# Engaging the arginine-rich face of a YlxR domain

This site on a YlxR domain-containing protein from Actinomycetes is crowded with arginines. Each offers a charged, hydrogen-bonding tip and a long aliphatic stem, so a binder must balance charge pairing against packing and the cost of displacing water.

Target sequence: MESTARPTTSSSGTSRRTPVRTCVGCRRRDEQSALLRVVAVRGPADTDRWTVVPDERRRAHGRGAWVHPDPECVRIAIARRAFGRALRLTQAGPVDTTAVQERFEQQT

Starting antibody Fv: VH: EVQLVESGGGLVQPGGSLRLSCAASGFTISDYSMHWVRQAPGKGLEWVGWILPKPGFTNYADSVKGRFTISADTSKNTAYLQMNSLRAEDTAVYYCARVPEVDSGSGELLDYFDYWGQGTLVTVSS VL: DIQMTQSPSSLSASVGDRVTITCRASQDIDDYLAWYQQKPGKAPKLLIYSASTLQSGVPSRFSGSGSGTDFTLTISSLQPEDFATYYCQQDESVPFTFGQGTKVEIK

Structure prediction before any mutation:
């Protein structure tokens, strides 16, 4: 049995680009390093509620969403309910974005 | 019944200005993203920009940024496209379109257009 | 910007034929792809969103598949009302871009 797949040239393996993600607020793409990752968590006693929290170190399991770390993009994402949409939170109760919102409110 | 009606198209000279209206009925525009999409005669579709009427956030395609302004009057349930410094390549049918409302808890960030107006023709010609 | 390339640009088919239209994105767009139908002089009409989800009221002979960069719209048995131009659109990031269209004509 022979494989017909060919490895690409070393050019595909010699240069690394930072992953590119879409900001859920402004919907522009940017390097992952310029964006804040957020994730959804549930409390042990509250199965009907999702809380969206910053994942500053990018170590949390599960699906993430990305937003520019600036107040305008965060406010737009909250106004559009974009975090729940991007994190694929279905049929849950209210999505609490307080932790993300408070992260940026003190910059005024 | 959801309905979008564009108006304000017409003939204008290069460098001129024109204001398009998108009157909505059957839903409240402040609850939706409202978009403008254009189609040059015999050509494909090109996204122009959007507004989220509350709080009035806008975003534009690079080809129109600085020349076009999208606004909304929620008391009239109407979105607007102000077009300045018009060029021949702006000649198109202009559609307004709606993105579906997402109930709380949706997991998908979606910007596809479930309802479109019938369009209004803008012709930029000497 | 993410470029969307449709093929074929046109095709001729008979009522009852199976029709397949493809759309290729220049970058990975996951499943953020919609398909529209447009008849002459009319606005586009949404058929499919999220690559494979059929919009309410659209006949089940329409289906979509794919993810990443390669997507397909299929009409399982072409009907007289299906002769139109079809567009794909990515909704992953701004500017939201469309394919150039595929015209489906009666043979």
């Amino acid at each position: 049995m022979e494989s017909t797949a060919r490895p690409t040239t070393s050019s595909s393996g010699t240069s690394r680009r930072t992953p590119v993600r879409t900001c859920v607020g402004c919907r522009r793409r940017d390097e992952q390093s310029a964006l804040l990752r957020v994730v959804a968590v549930r409390g042990p006693a509250d199965t009907d509620r999702w809380t969206v929290v910053p994942d500053e170190r990018r170590r949390a399991h599960g699906r993430g969403a990305w937003v520019h770390p600036d107040p305008e993009c965060v406010r737009i994402a909250i106004a559009r309910r974009a975090f729940g949409r991007a994190l694929r939170l279905t049929q849950a109760g209210p999505v609490d974005t307080t932790a993300v919102q408070e992260r940026f409110e003190q910059q005024t | 019944e959801v309905q979008l009606v564009e108006s304000g198209g017409g003939l204008v000279q290069p460098g001129g200005s024109l204001r398009l209206s998108c009157a909505a009925s059957g839903f409240t525009i402040s609850d939706y993203s409202m978009h403008w999409v254009r189609q040059a005669p015999g050509k494909g579709l090109e996204w122009v920009g959007w507004i989220l009427p509350k709080p009035g956030f806008t975003n534009y395609a690079d080809s129109v940024k600085g020349r076009f302004t999208i606004s909304a009057d929620t008391s009239k349930n109407t979105a607007y496209l102000q077009m300045n410094s018009l060029r021949a390549e702006d000649t198109a049918v202009y559609y307004c379109a709606r993105v579906p409302e997402v109930d709380s808890g949706s997991g998908e960030l979606l910007d596809y257009f479930d309802y479109w107006g019938q369009g209004t023709l803008v012709t930029v010609s000497s | 910007d993410i470029q969307m390339t449709q093929s074929p640009s046109s095709l001729s088919a008979s009522v009852g034929d199976r029709v397949t239209i493809t759309c290729r994105a220049s970058q990975d767009i996951d499943d953020y792809l919609a398909w529209y139908q447009q008849k002459p002089g009319k606005a586009p009409k949404l058929l499919i969103y999220s690559a494979s989800t059929l919009q309410s009221g659209v006949p089940s002979r329409f289906s979509g598949s794919g993810s990443g960069t390669d997507f397909t719209l299929t009409i399982s048995s072409l009907q007289p009302e299906d002769f139109a131009t079809y567009y794909c659109q990515q909704d992953e990031s701004v500017p939201f871009t469309f394919g150039q269209g595929t015209k489906v004509e009666i043979k």

Every structure and binding outcome here is computed, and none is measured. Binder residues carry HC or LC for heavy or light chain, and unprefixed residues belong to the target. Numbering runs sequentially along each chain. Each trial is compared with the parent sequence, the best design up to that point.

## Arg29 and the Arg27–Arg80 pair

Trial 1. If LC p.Gln27Glu is introduced, predicted binding stays about the same. A glancing contact with Arg29 becomes a salt bridge, while LC Ser93 stops packing on that arginine. The new pair may only repay what it displaces, and the substitution is not kept.

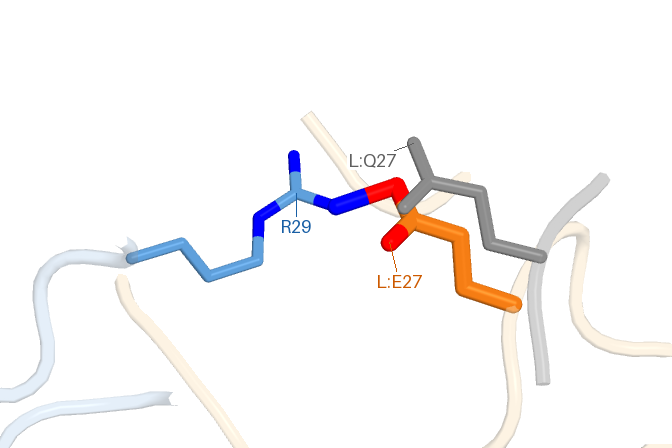
LC p.Gln27Glu beside Arg29, with the old side chain gray, the new one orange and target residues blue. Here and below, any dashes link polar atoms that lie close in one sampled model; the discussion ignores those that don't recur across predictions.

Trial 2. HC p.Asp111Gln, set against the parent sequence, is predicted to bind far worse. The CDR-H3 aspartate bridges both Arg27 and Arg80, and with the longer, neutral glutamine no reliable pose emerges. One carboxylate compensating two arginines probably anchors the complex, so it stays.

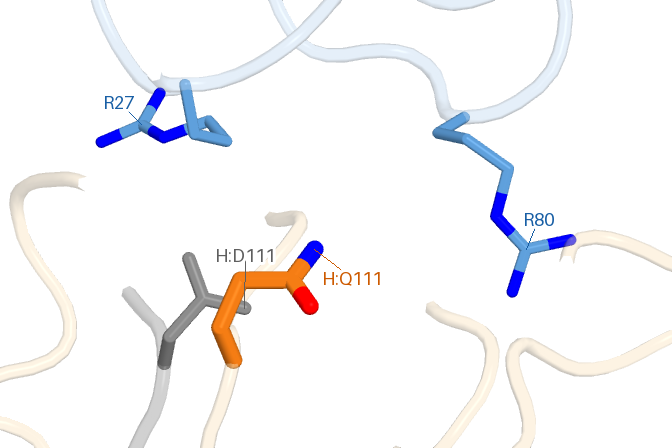
HC p.Asp111Gln with Arg27 and Arg80.

## The helix at Ile76 and the strand at Arg27

Trial 3. What HC p.Pro55Leu does is boost predicted binding. Proline in CDR-H2 only grazes Ala79, whereas leucine packs on Arg75, Ile76 and Ala79. The longer hydrocarbon plausibly covers a nonpolar patch on this helix, and it joins the parent sequence.

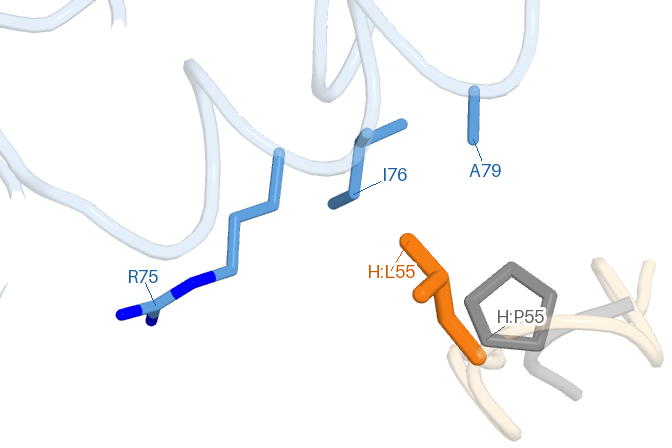
HC p.Pro55Leu with Arg75, Ile76 and Ala79.

Trial 4. With HC p.Val102Asp/LC p.Asp30Glu/LC p.Glu92Phe/LC p.Val94Pro, predicted binding falls steeply, and no pose is dependable. In the parent sequence, HC Val102 packs on Arg81 and Arg85, LC Asp30 pairs with Arg63 and Arg88, and LC Glu92 hydrogen-bonds to Thr22 and Arg27. LC Val94 bonds backbone to backbone with Arg27, which proline, lacking an amide hydrogen, could disrupt. That suspicion is not tested alone.

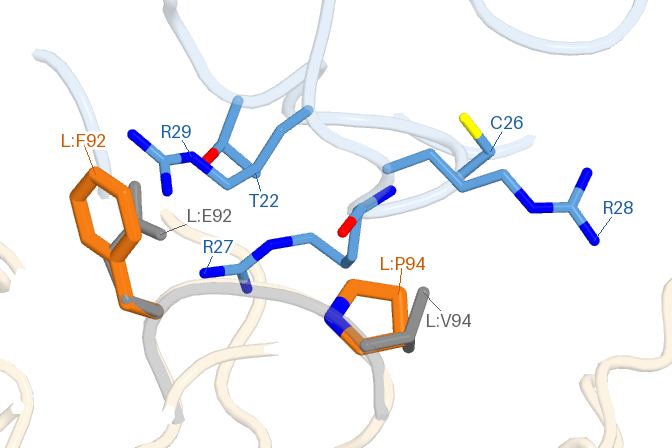
LC p.Val94Pro/LC p.Glu92Phe laid onto the earlier pose, with Thr22 and Cys26 through Arg29.

## Arg80 and the stretch beyond it

Trial 5. Compared with the parent sequence, HC p.Ser33Asn is equivalent in the prediction. The CDR-H1 serine hydrogen-bonds to Arg80, while asparagine merely brushes it, suggesting that this neutral bond contributes little. Serine remains.

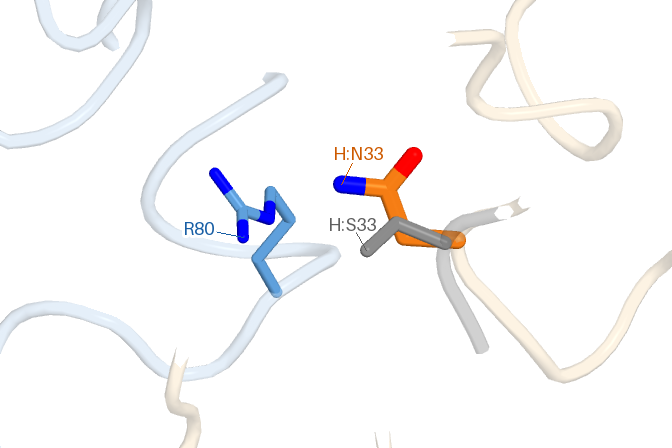
HC p.Ser33Asn beside Arg80.

Trial 6. The effect of HC p.Val102Ala/HC p.Gly107Tyr is better predicted binding, and both are carried forward. HC Ala102 trades packing on Arg81 and Arg85 for a backbone hydrogen bond to Arg81. Where glycine hardly made contact, HC Tyr107 packs on Gly84, Arg85, Leu89, Gln91 and Val95 and hydrogen-bonds to the backbone of Gln91 and Gly93. A broad ring with a polar tip seems suited to this mixed surface, though the two substitutions share the credit.

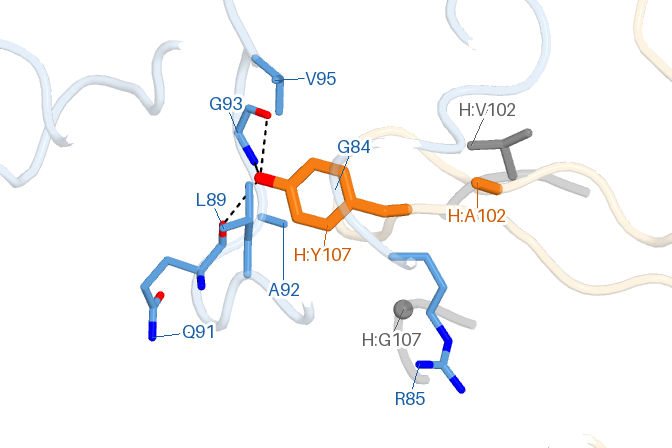
HC p.Gly107Tyr/HC p.Val102Ala near Gly84, Arg85, Leu89, Gln91 and Val95, with the old binder laid onto the new pose.

Trial 7. If HC p.Leu55Tyr/HC p.Tyr107Leu/LC p.Asp30His/LC p.Tyr32Ser is introduced, expected binding is much weaker. HC Tyr55 packs on Ala79 in place of Arg75 and Ile76, and HC Leu107 keeps only a slight touch on Arg85. LC His30 loses the salt bridges to Arg63 and Arg88, while LC position 32 stays marginal. Losses at three separate places could together explain the drop.

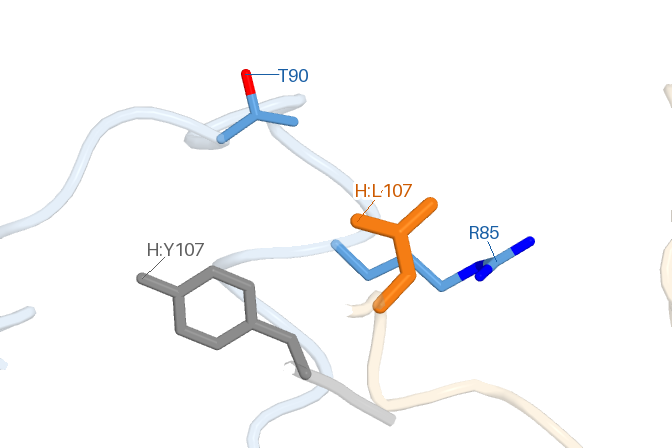
HC p.Tyr107Leu with Arg85 and Thr90, the old binder laid onto the new pose.

## CDR-H3 and the light-chain loops

Trial 8. Against the parent sequence, HC p.Leu55Ile/HC p.Leu109Ser/LC p.Glu92Leu/LC p.Ser93Ile comes out far worse in the prediction. HC Ile55 preserves the helix contacts, but HC Ser109 gives up leucine's packing on Val24, Arg27, Ala82, Arg85 and Ala86. LC Leu92 loses its bonds to Thr22, Arg27 and Arg29, and LC Ile93 packs on Thr22 and Arg29 without serine's hydrogen bond. Two hydrophobes may sit poorly on this polar edge, but neither is isolated.

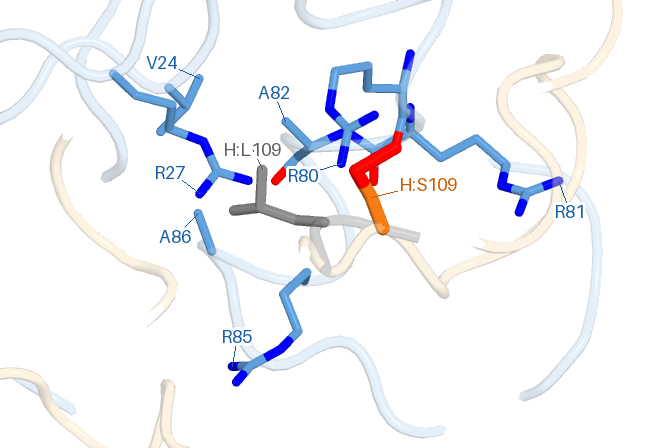
HC p.Leu109Ser among Val24, Arg27, Arg80, Ala82, Arg85 and Ala86.

Trial 9. What HC p.Ser33Thr/HC p.Leu109Ser/HC p.Leu110His/LC p.Asp31Glu does is leave predicted binding about where it was. HC Ser109 now packs on Arg80 and Ala82 and bonds to the Arg80 backbone. HC Thr33 hydrogen-bonds to Arg80, HC His110 keeps leucine's contacts, and LC Glu31 retains the bridge to Arg88 but not Arg85. None is kept. Since HC Ser109 is tolerated here, it is unlikely to explain trial 8 alone.

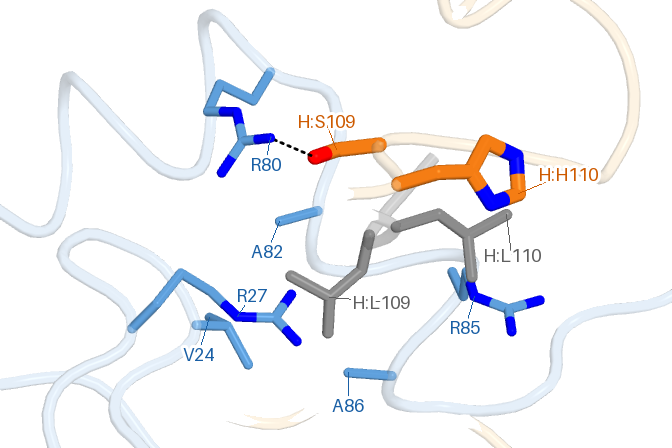
HC p.Leu109Ser/HC p.Leu110His with Val24, Arg27, Arg80, Ala82, Arg85 and Ala86.

Trial 10. With HC p.Val99Trp/HC p.Ala102Pro/LC p.Asp31Asn/LC p.Ser93Asp, the computed verdict is weaker binding. HC Trp99 and HC Pro102 pack on Arg80, but HC Trp50 and HC Leu52 cease to, and HC position 102 loses its backbone bond to Arg81. LC Asp93 gains a salt bridge to Arg29, while LC Asn31 forfeits those to Arg85 and Arg88. The new contacts apparently fail to cover the losses.

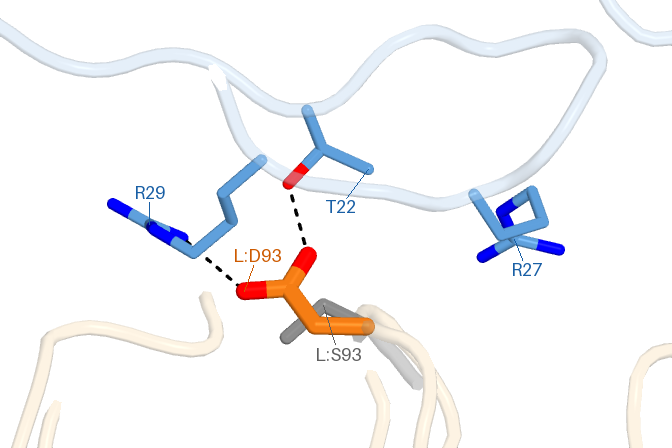
LC p.Ser93Asp with Thr22, Arg27 and Arg29.

Trial 11. Relative to the parent sequence, HC p.Ser33Leu/HC p.Phe57Asn/HC p.Leu109Gly/LC p.Tyr32Phe is predicted to bind about equally and is not adopted. HC Gly109 replaces leucine's packing with a backbone hydrogen bond to Arg27. HC Asn57 leaves Cys26 but hydrogen-bonds to Glu72 and still packs on Ile76. HC Leu33 and LC Phe32 add packing on Arg80 and Arg85, respectively. Leucine at HC 109 again looks replaceable, at least with compensation.

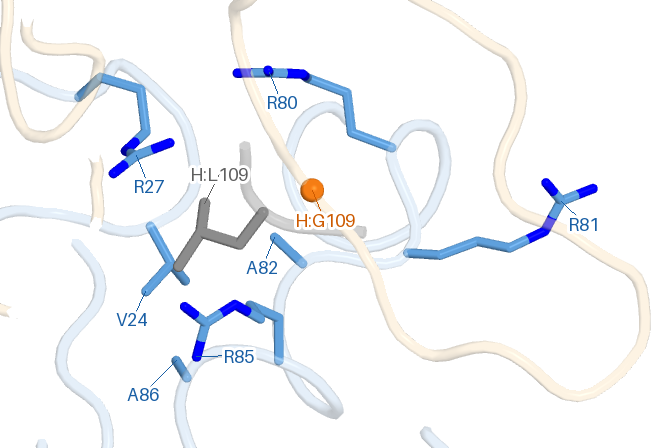
HC p.Leu109Gly among Val24, Arg27, Arg80, Ala82, Arg85 and Ala86.

Trial 12. What HC p.Lys54Asn/HC p.Asn59Arg/HC p.Tyr107His/LC p.Asp31Asn does is reduce predicted binding. HC position 54 has no lasting contact either way. HC Arg59 loses the hydrogen bond to Arg28 and may be repelled by it. HC His107 keeps Gly84, Leu89 and a bond to Gln91 but misses Gly93 and Val95. LC Asn31 again loses both salt bridges, so several causes are plausible.

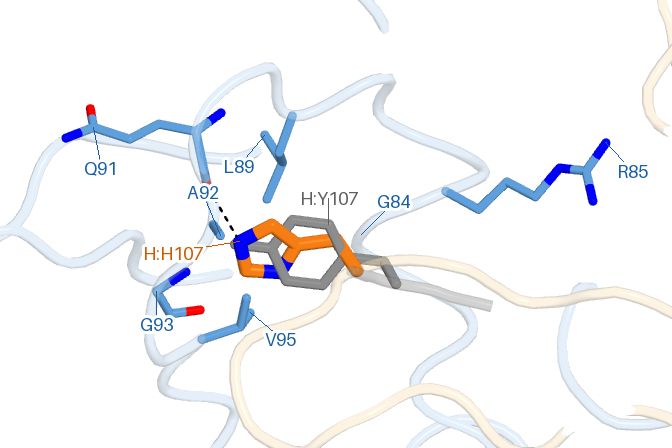
HC p.Tyr107His with Gly84, Arg85, Leu89, Gln91, Gly93 and Val95.

## Around Arg27, Arg28 and Arg29

Trial 13. If HC p.Ser33Glu/HC p.Phe57Ser/HC p.Ser104Lys/LC p.Asp91Glu is introduced, predicted binding improves, and all four enter the parent sequence. HC Glu33 turns a faint touch on Arg80 into salt bridges with Arg27 and Arg80. HC Ser57 hydrogen-bonds to Glu72 and stays on Ile76, while HC Trp50 shifts from Arg80 to Cys26, Arg27 and Ile76. HC Lys104 makes no stable contact, and LC Glu91 loses a backbone bond to Arg27. The added carboxylate is an attractive explanation, although it is not isolated.

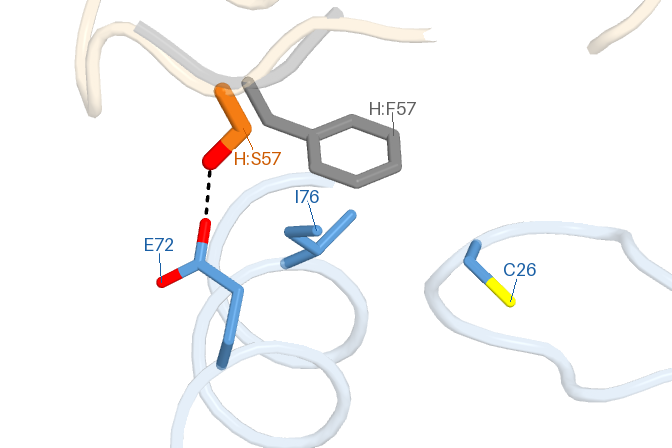
HC p.Phe57Ser with Cys26, Glu72 and Ile76.

Trial 14. LC p.Ser93Asp, alone against the parent sequence, is predicted to bind far worse. Serine simply packs on Arg29, while aspartate adds a salt bridge there and a hydrogen bond to Thr22. Small shifts occur elsewhere, but the contacts do not explain the drop. Desolvation or repulsion from neighboring LC Glu92 might contribute, here and in trial 10.

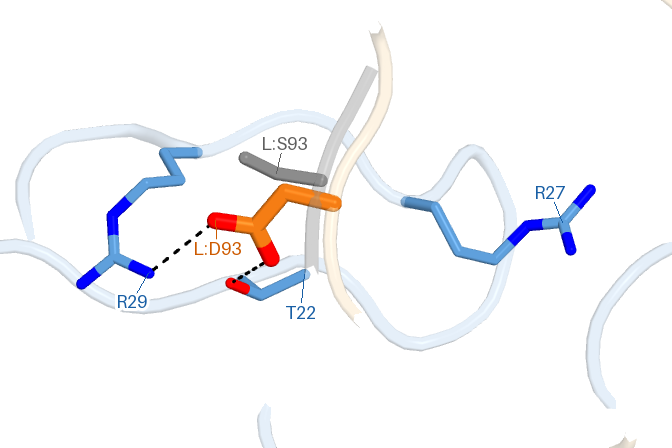
LC p.Ser93Asp with Thr22, Arg27 and Arg29.

Trial 15. Restoring valine through HC p.Ala102Val leaves predicted binding essentially unchanged, so alanine stays. Packing moves from Arg81 to Arg80, and either small hydrophobe seems to fit. This points to HC Tyr107 as the likelier source of the gain in trial 6, although the background has since changed.

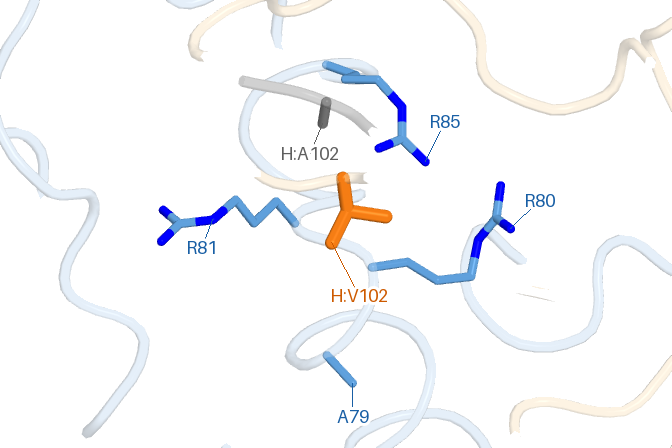
HC p.Ala102Val with Ala79, Arg80, Arg81 and Arg85.

Trial 16. With HC p.Glu33Ser/HC p.Ser57Phe/HC p.Tyr107Gly/LC p.Asp30Glu, expected binding weakens. The heavy-chain reversions remove the HC 33 salt bridges, the hydrogen bond to Glu72 and the tyrosine's packing on Arg85 and Leu89. HC Phe57 regains Cys26 and LC Glu30 pairs with Arg63 and Arg88, but these peripheral gains seem insufficient.

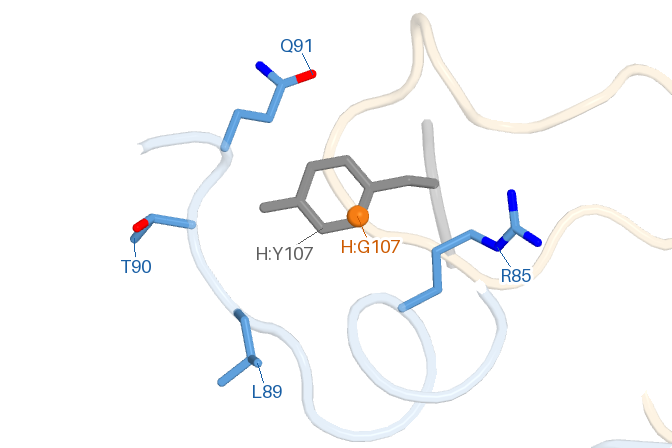
HC p.Tyr107Gly with Arg85, Leu89, Thr90 and Gln91.

Trial 17. Compared with the parent sequence, HC p.Asn59Asp/HC p.Asp103Gln/LC p.Tyr32His/LC p.Glu92Gly is predicted to bind better and is kept. HC Asp59 converts a hydrogen bond with Arg28 into a salt bridge, perhaps also offsetting the like charge of nearby HC Lys65. HC Gln103 and LC His32 hold no persistent contact. LC Gly92 surrenders the bonds to Thr22 and Arg29, so these appear dispensable. The Arg28 pairing is a plausible but unproven driver.

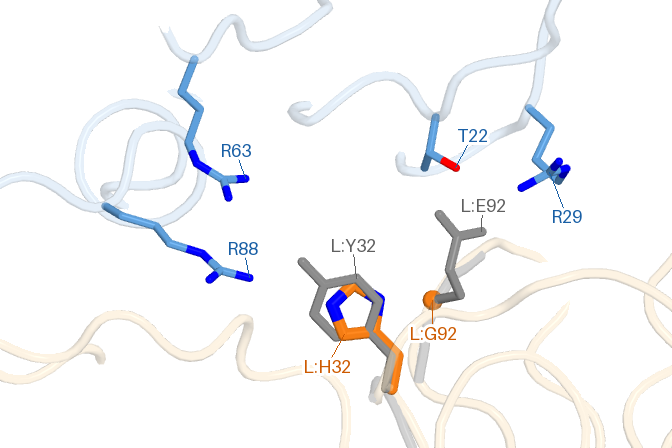
LC p.Glu92Gly/LC p.Tyr32His with Thr22, Arg29, Arg63 and Arg88.

## The assembled interface

The best design combines the substitutions from trials 3, 6, 13 and 17. It has a confidently modelled interface and is predicted to bind far better than the start.

Final sequence: VH: EVQLVESGGGLVQPGGSLRLSCAASGFTISDYEMHWVRQAPGKGLEWVGWILPKLGSTDYADSVKGRFTISADTSKNTAYLQMNSLRAEDTAVYYCARVPEAQKGSYELLDYFDYWGQGTLVTVSS VL: DIQMTQSPSSLSASVGDRVTITCRASQDIDDHLAWYQQKPGKAPKLLIYSASTLQSGVPSRFSGSGSGTDFTLTISSLQPEDFATYYCQQEGSVPFTFGQGTKVEIK

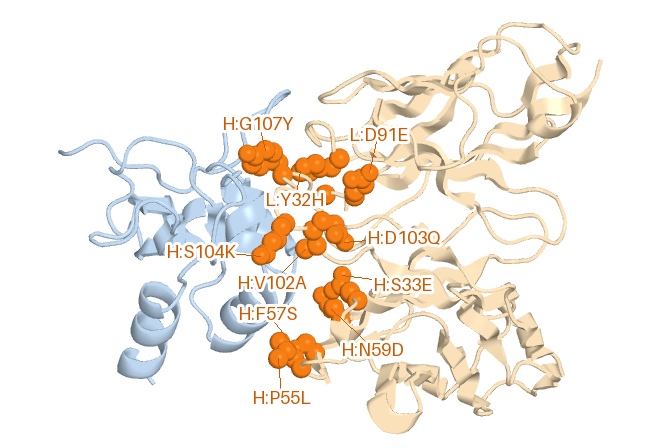
The whole final complex, with the target pale blue, the binder pale orange and side chains that differ from the start as orange spheres.

The predictions favor carboxylates at specific places. Arg27 and Arg80 form the center, paired with HC Asp111 and HC Glu33, and HC Asp59 meets Arg28. Of these, HC Asp111 has the most direct support.

Around that center, they favor an aliphatic side chain at HC 55 against Arg75, Ile76 and Ala79, with HC Trp50 and HC Leu52 packing alongside. Tyrosine is preferred at HC 107, since every set replacing it fares worse, although its partners shift and it ends on Arg88. LC Val94 is worth preserving for its backbone bond to Arg27. HC 102 accepts alanine or valine, HC 57 can be small and polar, and HC 109 tolerates smaller residues in some combinations.

The clearest things to avoid are glutamine at HC 111 and aspartate at LC 93. Weaker evidence, from combined substitutions, argues against arginine at HC 59, asparagine at LC 31, proline at LC 94 and bulky hydrophobes at LC 92. Neither single substitution that adds a salt bridge to Arg29 improves predicted binding, so extra acid is better directed toward Arg27, Arg28 and Arg80.